The target is a bacterial MerR family transcriptional regulator.

Target sequence: MRGEHSIPAEIIDDSFELSLLELCRCCAVRAEVVIGMVDEGVIEPRGRSEADWRFDGLMLRRVEIALKLQRDLRINLAGAALALDLMDELARLREKLHRLGDDAC

Starting minibinder: SREEEERRKRELAEELRELVVDELKDEEFRRVFIFMFRFNIKLYGEGEEFDIDELFELSPEEALDRVLPYMNAEIMEIFIRLFARFRRRRRQQ

Structure prediction before any mutation:
């Protein structure tokens, strides 16, 4: 970290944190959309209230995927949240089975 | 035992069918379900011969008959849990 003013190393190293406003700008959406995603459990930011919320890069990606699902499948936010939850659970199961296959000597 | 696992799978299949068959008449729900089944196939690498687009033309019961063989008990439990939550929220509107 050599004092470069544009990008801190923490952001580059997965310590990526956005405020609510910054996330809205990245996804080109209004705050109500992001708040709705928190309410539906699409993302779970750190912080006690909207003013304190911090979002990481994984949450940014989930918002982008949720928006894409809504557009591509022509479904509402509740449907996109369901799809994301199912994707998470299926991926977790797949990873568990892959690990067991690697460790089952 | 294997007999217990097969009984559990049949019971879960009946539960999932009962949970979603009427909901699959709704086009939005059907889109979510078919997308999720396609994702399941991609993730597990099975069912390359499966024609996903055909599912849109089948009755709900026929579509379920086609997809259930590609699901084990754990996958069925995931689908049941999440679709039950989703159905409950839709009915509260």
């Amino acid at each position: 970290m050599r004092g470069e003013h544009s990008i801190p190393a923490e952001i580059i190293d997965d310590s990526f944190e956005l405020s609510l406003l910054e996330l809205c700008r990245c996804c080109a959406v209004r705050a109500e959309v992001v708040i709705g995603m928190v309410d539906e459990g699409v993302i779970e930011p750190r912080g006690r209230s909207e003013a304190d919320w911090r979002f990481d890069g994984l949450m940014l990606r989930r918002v982008e995927i949720a928006l894409k699902l809504q557009r591509d499948l022509r479904i509402n936010l509740a449907g996109a949240a369901l799809a994301l939850d199912l994707m998470d659970e299926l991926a977790r199961l797949r990873e568990k089975l892959h690990r067991l296959g690697d460790d089952a000597c | 035992s294997r007999e217990e696992e097969e009984r559990r799978k049949r019971e879960l299949a009946e539960e999932l069918r009962e949970l979603v068959v009427d909901e699959l008449k709704d086009e939005e729900f059907r889109r979510v379900f078919i997308f999720m089944f396609r994702f399941n196939i991609k993730l597990y690498g099975e069912g390359e011969e499966f024609d996903i687009d055909e599912l849109f033309e089948l009755s709900p019961e026929e579509a379920l008959d086609r997809v259930l063989p590609y699901m084990n008990a754990e996958i069925m439990e995931i689908f049941i849990r999440l679709f039950a939550r989703f159905r409950r929220r839709r009915r509260q509107q």

Every structure and every change in binding here comes from computation, with nothing measured at the bench.

## Mutant 1: Leu43Glu

We begin with Leu43Glu on the binder, and the predicted verdict is neutral. The leucine, in helix 2, rests against target Leu90 and Arg94, and its backbone hydrogen-bonds to that arginine. Glutamate keeps no steady contact, which suggests that these interactions are dispensable. The starting design remains our incumbent, the best so far.

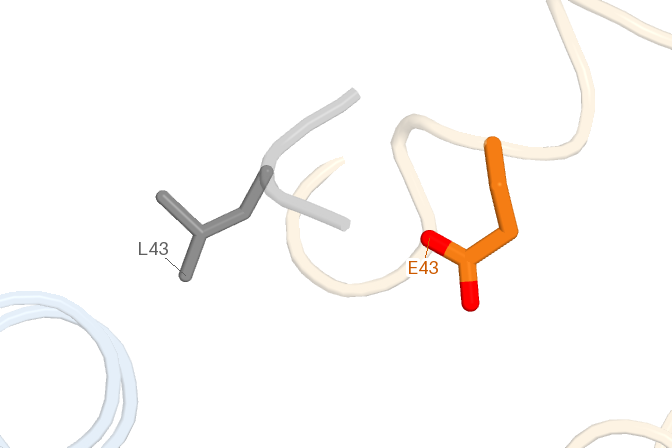
Leu43Glu, with the old binder laid onto the new pose, the old side chain gray and the new one orange; target residues, blue elsewhere, are too distant to draw. Each close-up shows one of several predicted models, with close polar atoms joined by dashes; the text follows the consensus of the predictions, so the two can differ.

## Mutant 2: Leu43Val and Phe86Gly

Relative to the incumbent, Leu43Val with Phe86Gly is predicted to bind far worse. Binder Phe86, in helix 5, covers target Ala78, Gly79 and Leu82, and the mutant has no reliable pose. Glycine removes the ring and tends to loosen helices, so it is the likelier culprit, though we cannot separate it from the valine.

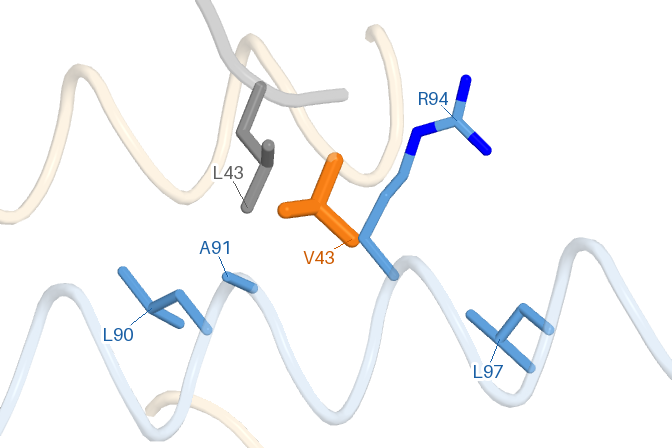
Leu43Val, laid onto the earlier design's pose, beside target Leu90, Ala91, Arg94 and Leu97.

## Mutant 3: Glu74Ala and Arg85Met

It seems from the modelling that Glu74Ala with Arg85Met binds less strongly than the incumbent. Binder Glu74 leans on target Leu93, while binder Arg85 forms a salt bridge with target Asp85. Alanine has less reach and methionine has no charge, so either could explain why the mutant cannot be placed with confidence.

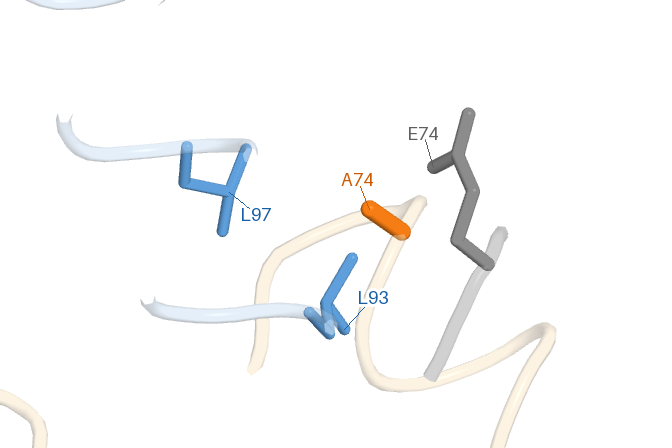
Glu74Ala, with target Leu93 and Leu97.

## Mutant 4: Arg31Glu and Phe83Leu

As for Arg31Glu with Phe83Leu, we expect much looser binding. Binder Arg31 hydrogen-bonds to the backbone of target Arg74 despite their like charges, and binder Phe83 lies against target Leu82 and Leu86. Glutamate relieves the repulsion, but its side chain cannot donate that bond, and leucine offers less surface than phenylalanine. No dependable pose emerges to tell us which matters.

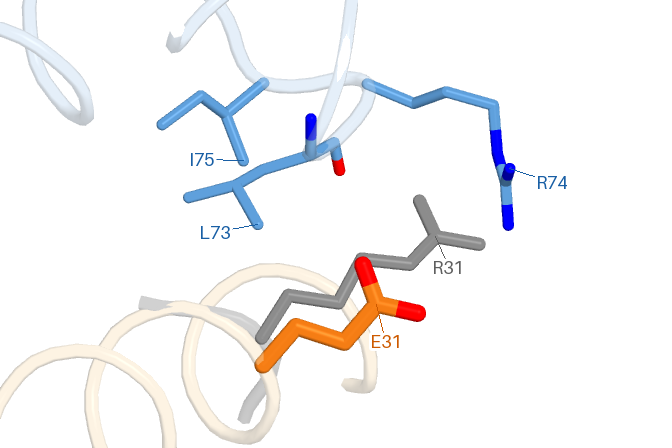
Arg31Glu, laid onto the earlier design's pose, near target Leu73, Arg74 and Ile75.

## Mutant 5: Glu74Ser

For Glu74Ser alone, the computed verdict is a loss. The binding geometry becomes uncertain. Serine may be too short to meet target Leu93 as glutamate does, a reminder that a charged side chain also has carbons to pack with.

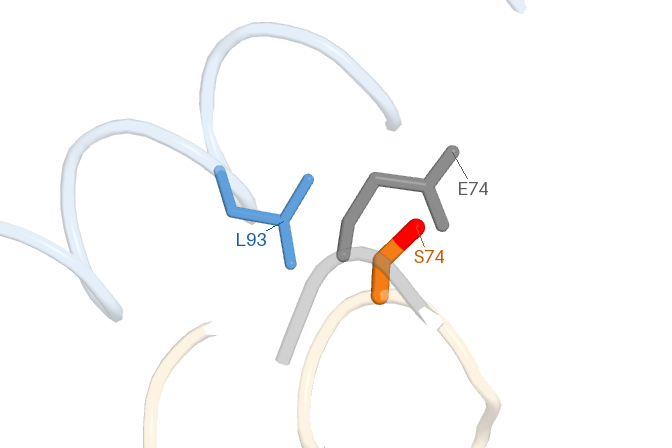
Glu74Ser, beside target Leu93.

## Mutant 6: Phe39Tyr

Compared with the incumbent, Phe39Tyr is predicted to bind better. Both rings sit in helix 2 against target Met87 and Leu90. The added hydroxyl has no evident partner, so the contacts do not explain the gain. We carry Tyr39 forward.

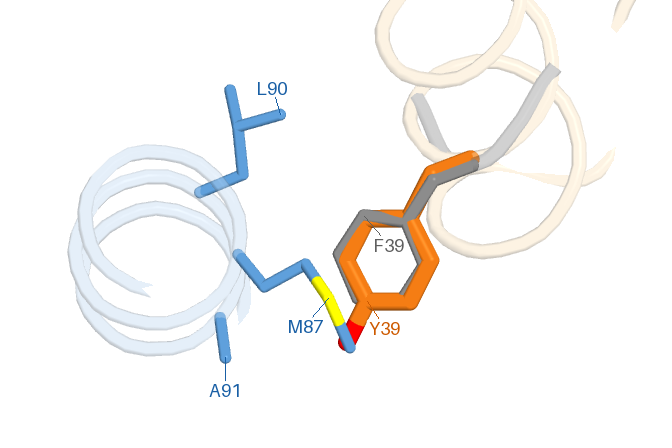
Phe39Tyr, with target Met87, Leu90 and Ala91.

## Mutant 7: Glu28Leu and Glu74Met

Glu28Leu with Glu74Met appears, by prediction, to bind far less strongly. Binder Glu28 nestles against target Ile75 and Asn76 and hydrogen-bonds to the backbone of Asn76. A leucine side chain cannot make such a bond, while methionine changes the residue facing target Leu93. The mutant finds no convincing pose, and either replacement could be responsible.

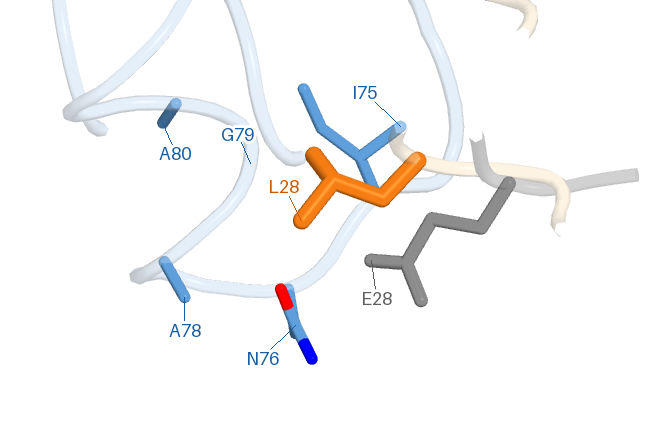
Glu28Leu, laid onto the earlier design's pose, near target Ile75, Asn76 and Gly79.

## Mutant 8: Glu28Lys and Arg31Gln

Turning to Glu28Lys with Arg31Gln, modelled binding is looser. The original residues both hydrogen-bond to the backbone of a target loop. Now lysine only grazes target Arg74 and Ile75, and glutamine only brushes target Leu73 and Arg74. Losing that hold on the loop plausibly accounts for the drop.

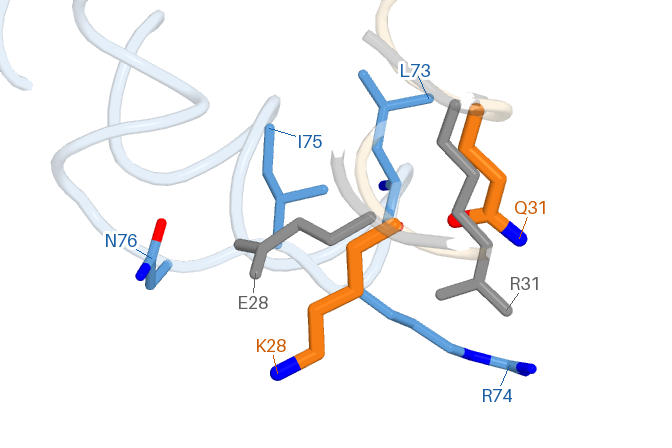
Arg31Gln and Glu28Lys, with target Leu73, Arg74, Ile75 and Asn76.

## Mutant 9: Glu28Ser

Glu28Ser comes out as a predicted loss. Serine keeps the bond to the backbone of target Asn76 and still touches target Ile75, but no longer packs against Asn76. Binder Phe35 loses some packing too. The backbone bond alone is apparently not enough.

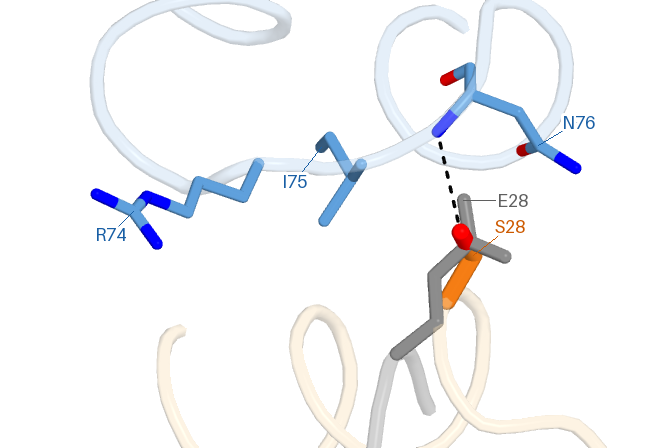
Glu28Ser, beside target Arg74, Ile75 and Asn76.

## Mutant 10: Glu28Asn and Asn72Met

Against the incumbent, Glu28Asn with Asn72Met is expected to bind better. Asparagine preserves glutamate's packing and backbone bond, and adds a hydrogen bond to target Asn76, as suits an amide that can both donate and accept. Met72, in a binder loop, just skims target Leu97. The contacts point toward position 28 without isolating it, and we keep both replacements.

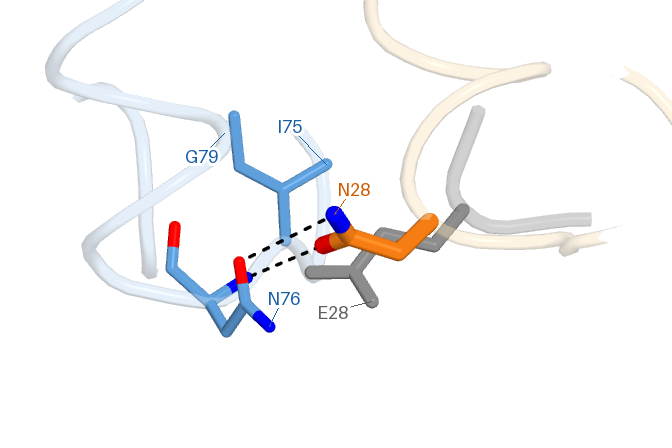
Glu28Asn, with target Ile75, Asn76 and Gly79.

## Mutant 11: Phe35Ile and Arg89Asn

The prediction suggests that Phe35Ile with Arg89Asn binds far less strongly. Binder Phe35 spans a hydrophobic patch of target Leu69, Leu73 and Met87, and binder Arg89 hydrogen-bonds to the backbone of target Glu40. Both new side chains are shorter and may fail to reach, but the pose is too uncertain to tell.

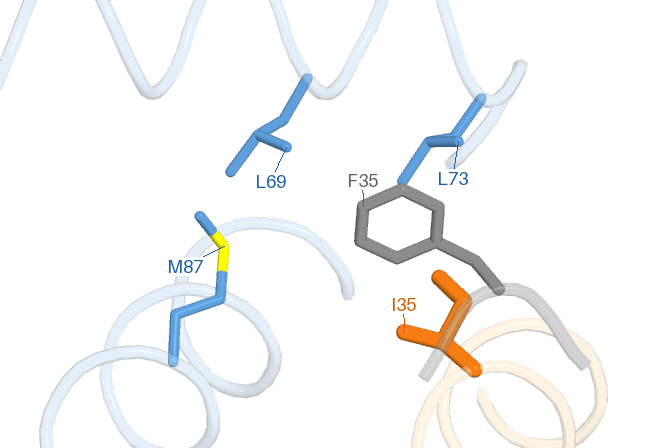
Phe35Ile, with target Leu69, Leu73 and Met87.

## Mutant 12: Phe83Arg

With Phe83Arg, computed binding is looser. Phenylalanine lies on target Leu82 and Leu86, whereas arginine makes no lasting contact, probably because its charge suits those leucines poorly. Binder Arg89 gains a salt bridge to target Asp85, but binder Asn28, Phe35 and Met36 all give up interactions.

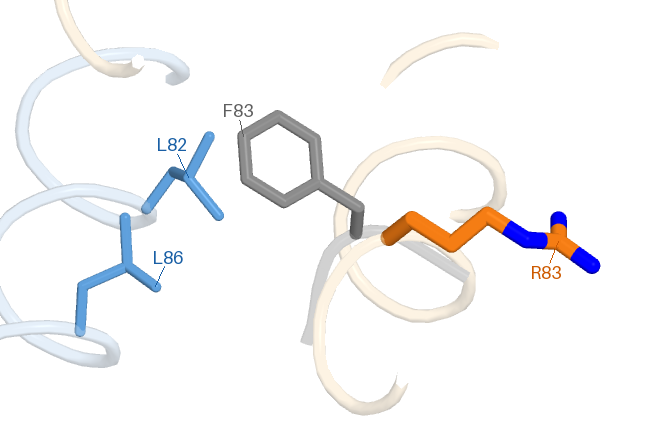
Phe83Arg, beside target Leu82 and Leu86.

## Mutant 13: Ala63Leu

For Ala63Leu, the predicted verdict is a gain. Neither residue at this helix 4 position steadily touches the target. Elsewhere, binder Arg31 gains a bond to the backbone of target Leu73 and binder Asn40 meets target Leu90 and Arg94, while some packing on target Met87 is lost. Leucine may act indirectly, by adjusting how the binder's helices sit together. Leu63 joins the incumbent.

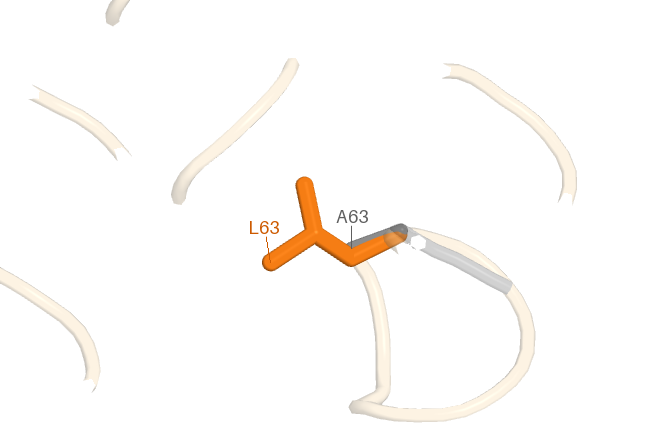
Ala63Leu, with no target residue near enough to draw.

## Mutant 14: Arg31Gly and Arg89Trp

Relative to the incumbent, Arg31Gly with Arg89Trp is predicted to bind far worse. Besides its backbone bond, binder Arg31 lies along target Arg74 and Ile75, whereas binder Arg89 now hardly reaches target Glu40. The mutant has no trustworthy pose. Stripping the side chain from position 31 looks more costly, though tryptophan may contribute.

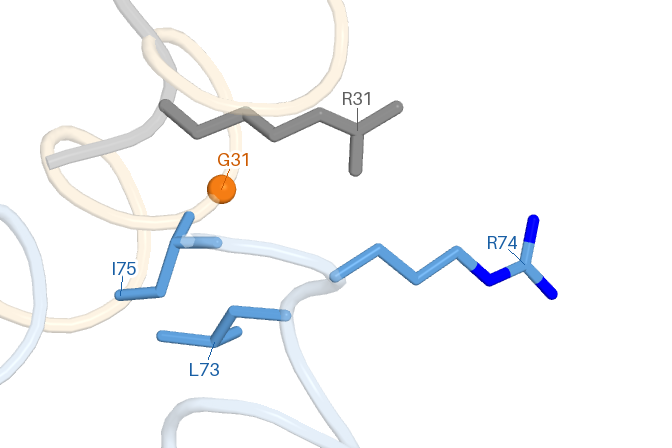
Arg31Gly, with target Leu73, Arg74 and Ile75.

## Mutant 15: Arg31Trp

It seems that Arg31Trp alone binds far less strongly in the model. No clear binding arrangement survives. Bulk is evidently no substitute here: the target loop probably favors arginine's flexible stem and hydrogen-bonding tip.

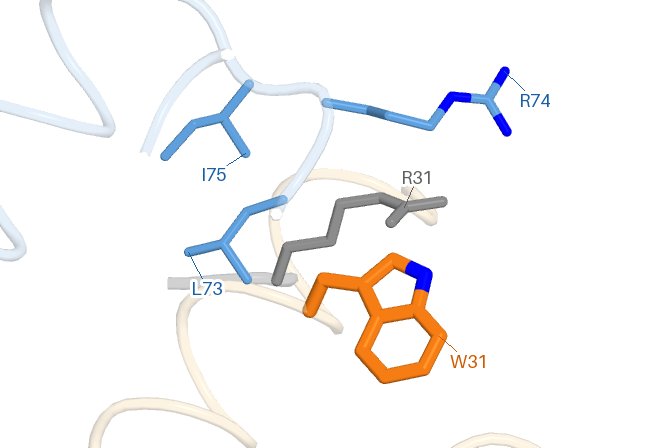
Arg31Trp, beside target Leu73, Arg74 and Ile75.

## Mutant 16: Leu82Phe

As for Leu82Phe on the binder, predicted binding is much looser. The ring retains leucine's contacts with target Asp85, Leu86 and Glu89, and even adds the target's own Leu82. However, binder Ile78 leaves target Glu89, and binder Asn40 loses its bond to target Arg94. The larger side chain may disturb the fit, although the contacts hardly explain so large a loss.

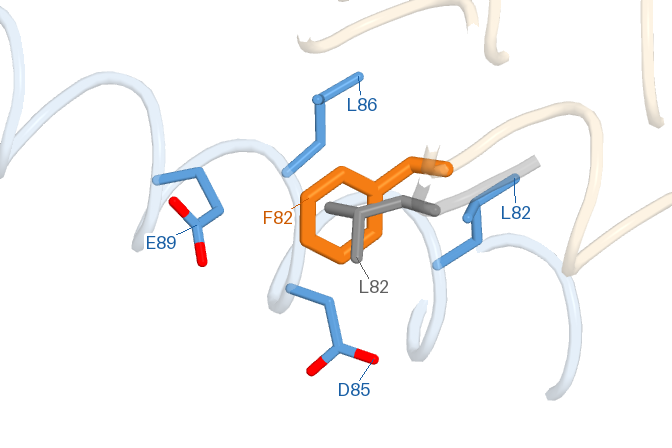
Binder Leu82Phe, with target Leu82, Asp85, Leu86 and Glu89.

## Mutant 17: Leu43Arg and Gln93Arg

Leu43Arg with Gln93Arg comes out as a predicted gain. Binder position 43 trades its packing for a like charge near target Arg94, which looks unhelpful, and binder Asn40 loses its contacts. But at the binder's tail, where glutamine had no steady partner, Arg93 forms a salt bridge with target Glu40 and hydrogen-bonds to the backbone of target Asp39. The tail plausibly drives the gain, though neither replacement is tested alone. We keep both.

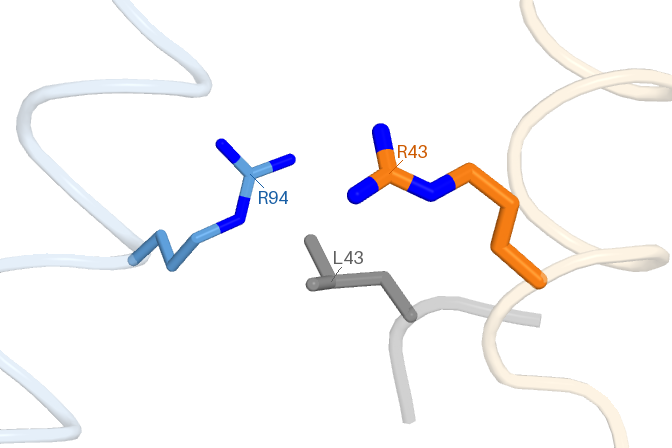
Leu43Arg, with the old binder laid onto the new pose, beside target Arg94.

## What this target wants

The best design overall carries Glu28Asn, Phe39Tyr, Leu43Arg, Ala63Leu, Asn72Met and Gln93Arg, and is predicted to bind far better than the start, with a confidently modelled interface.

Final sequence: SREEEERRKRELAEELRELVVDELKDENFRRVFIFMFRYNIKRYGEGEEFDIDELFELSPEELLDRVLPYMMAEIMEIFIRLFARFRRRRRQR

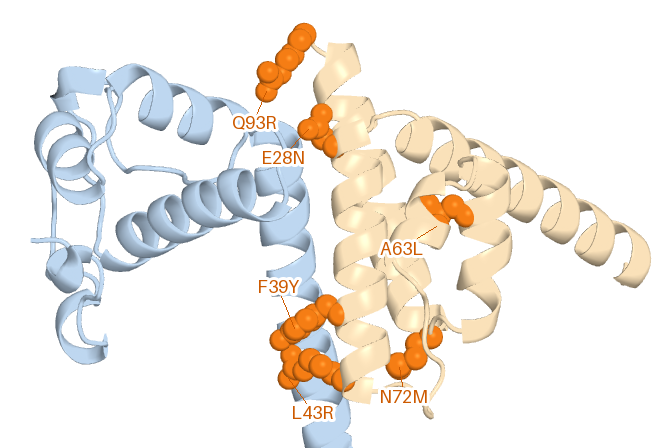
The whole final complex, with the target pale blue, the binder pale orange and the side chains that differ from the start as orange spheres.

The predictions favor a hydrophobic face built from binder helices 2 and 5. Its Val32, Phe35, Met36, Ile75, Ile78, Phe79, Leu82, Phe83 and Phe86 cover a surface dominated by target Leu73, Leu82, Leu86, Leu90 and Leu93. On the binder, leucine is preferred to phenylalanine at 82, tyrosine to phenylalanine at 39 and, away from the interface, leucine to alanine at 63.

Around that face, they favor polar side chains with enough reach. Binder Asn28 and Arg31 hold the target backbone at Asn76 and Leu73, and binder Glu74 meets target Leu93. Binder arginines at 81, 85 and 93 pair with target Glu89, Asp85 and Glu40, while binder position 43 appears to tolerate either charge.

They argue against serine at binder positions 28 or 74, tryptophan at 31 and arginine at 83. Shrinking binder Arg31, Phe35 or Phe86 also looks risky, though that evidence comes only from paired replacements.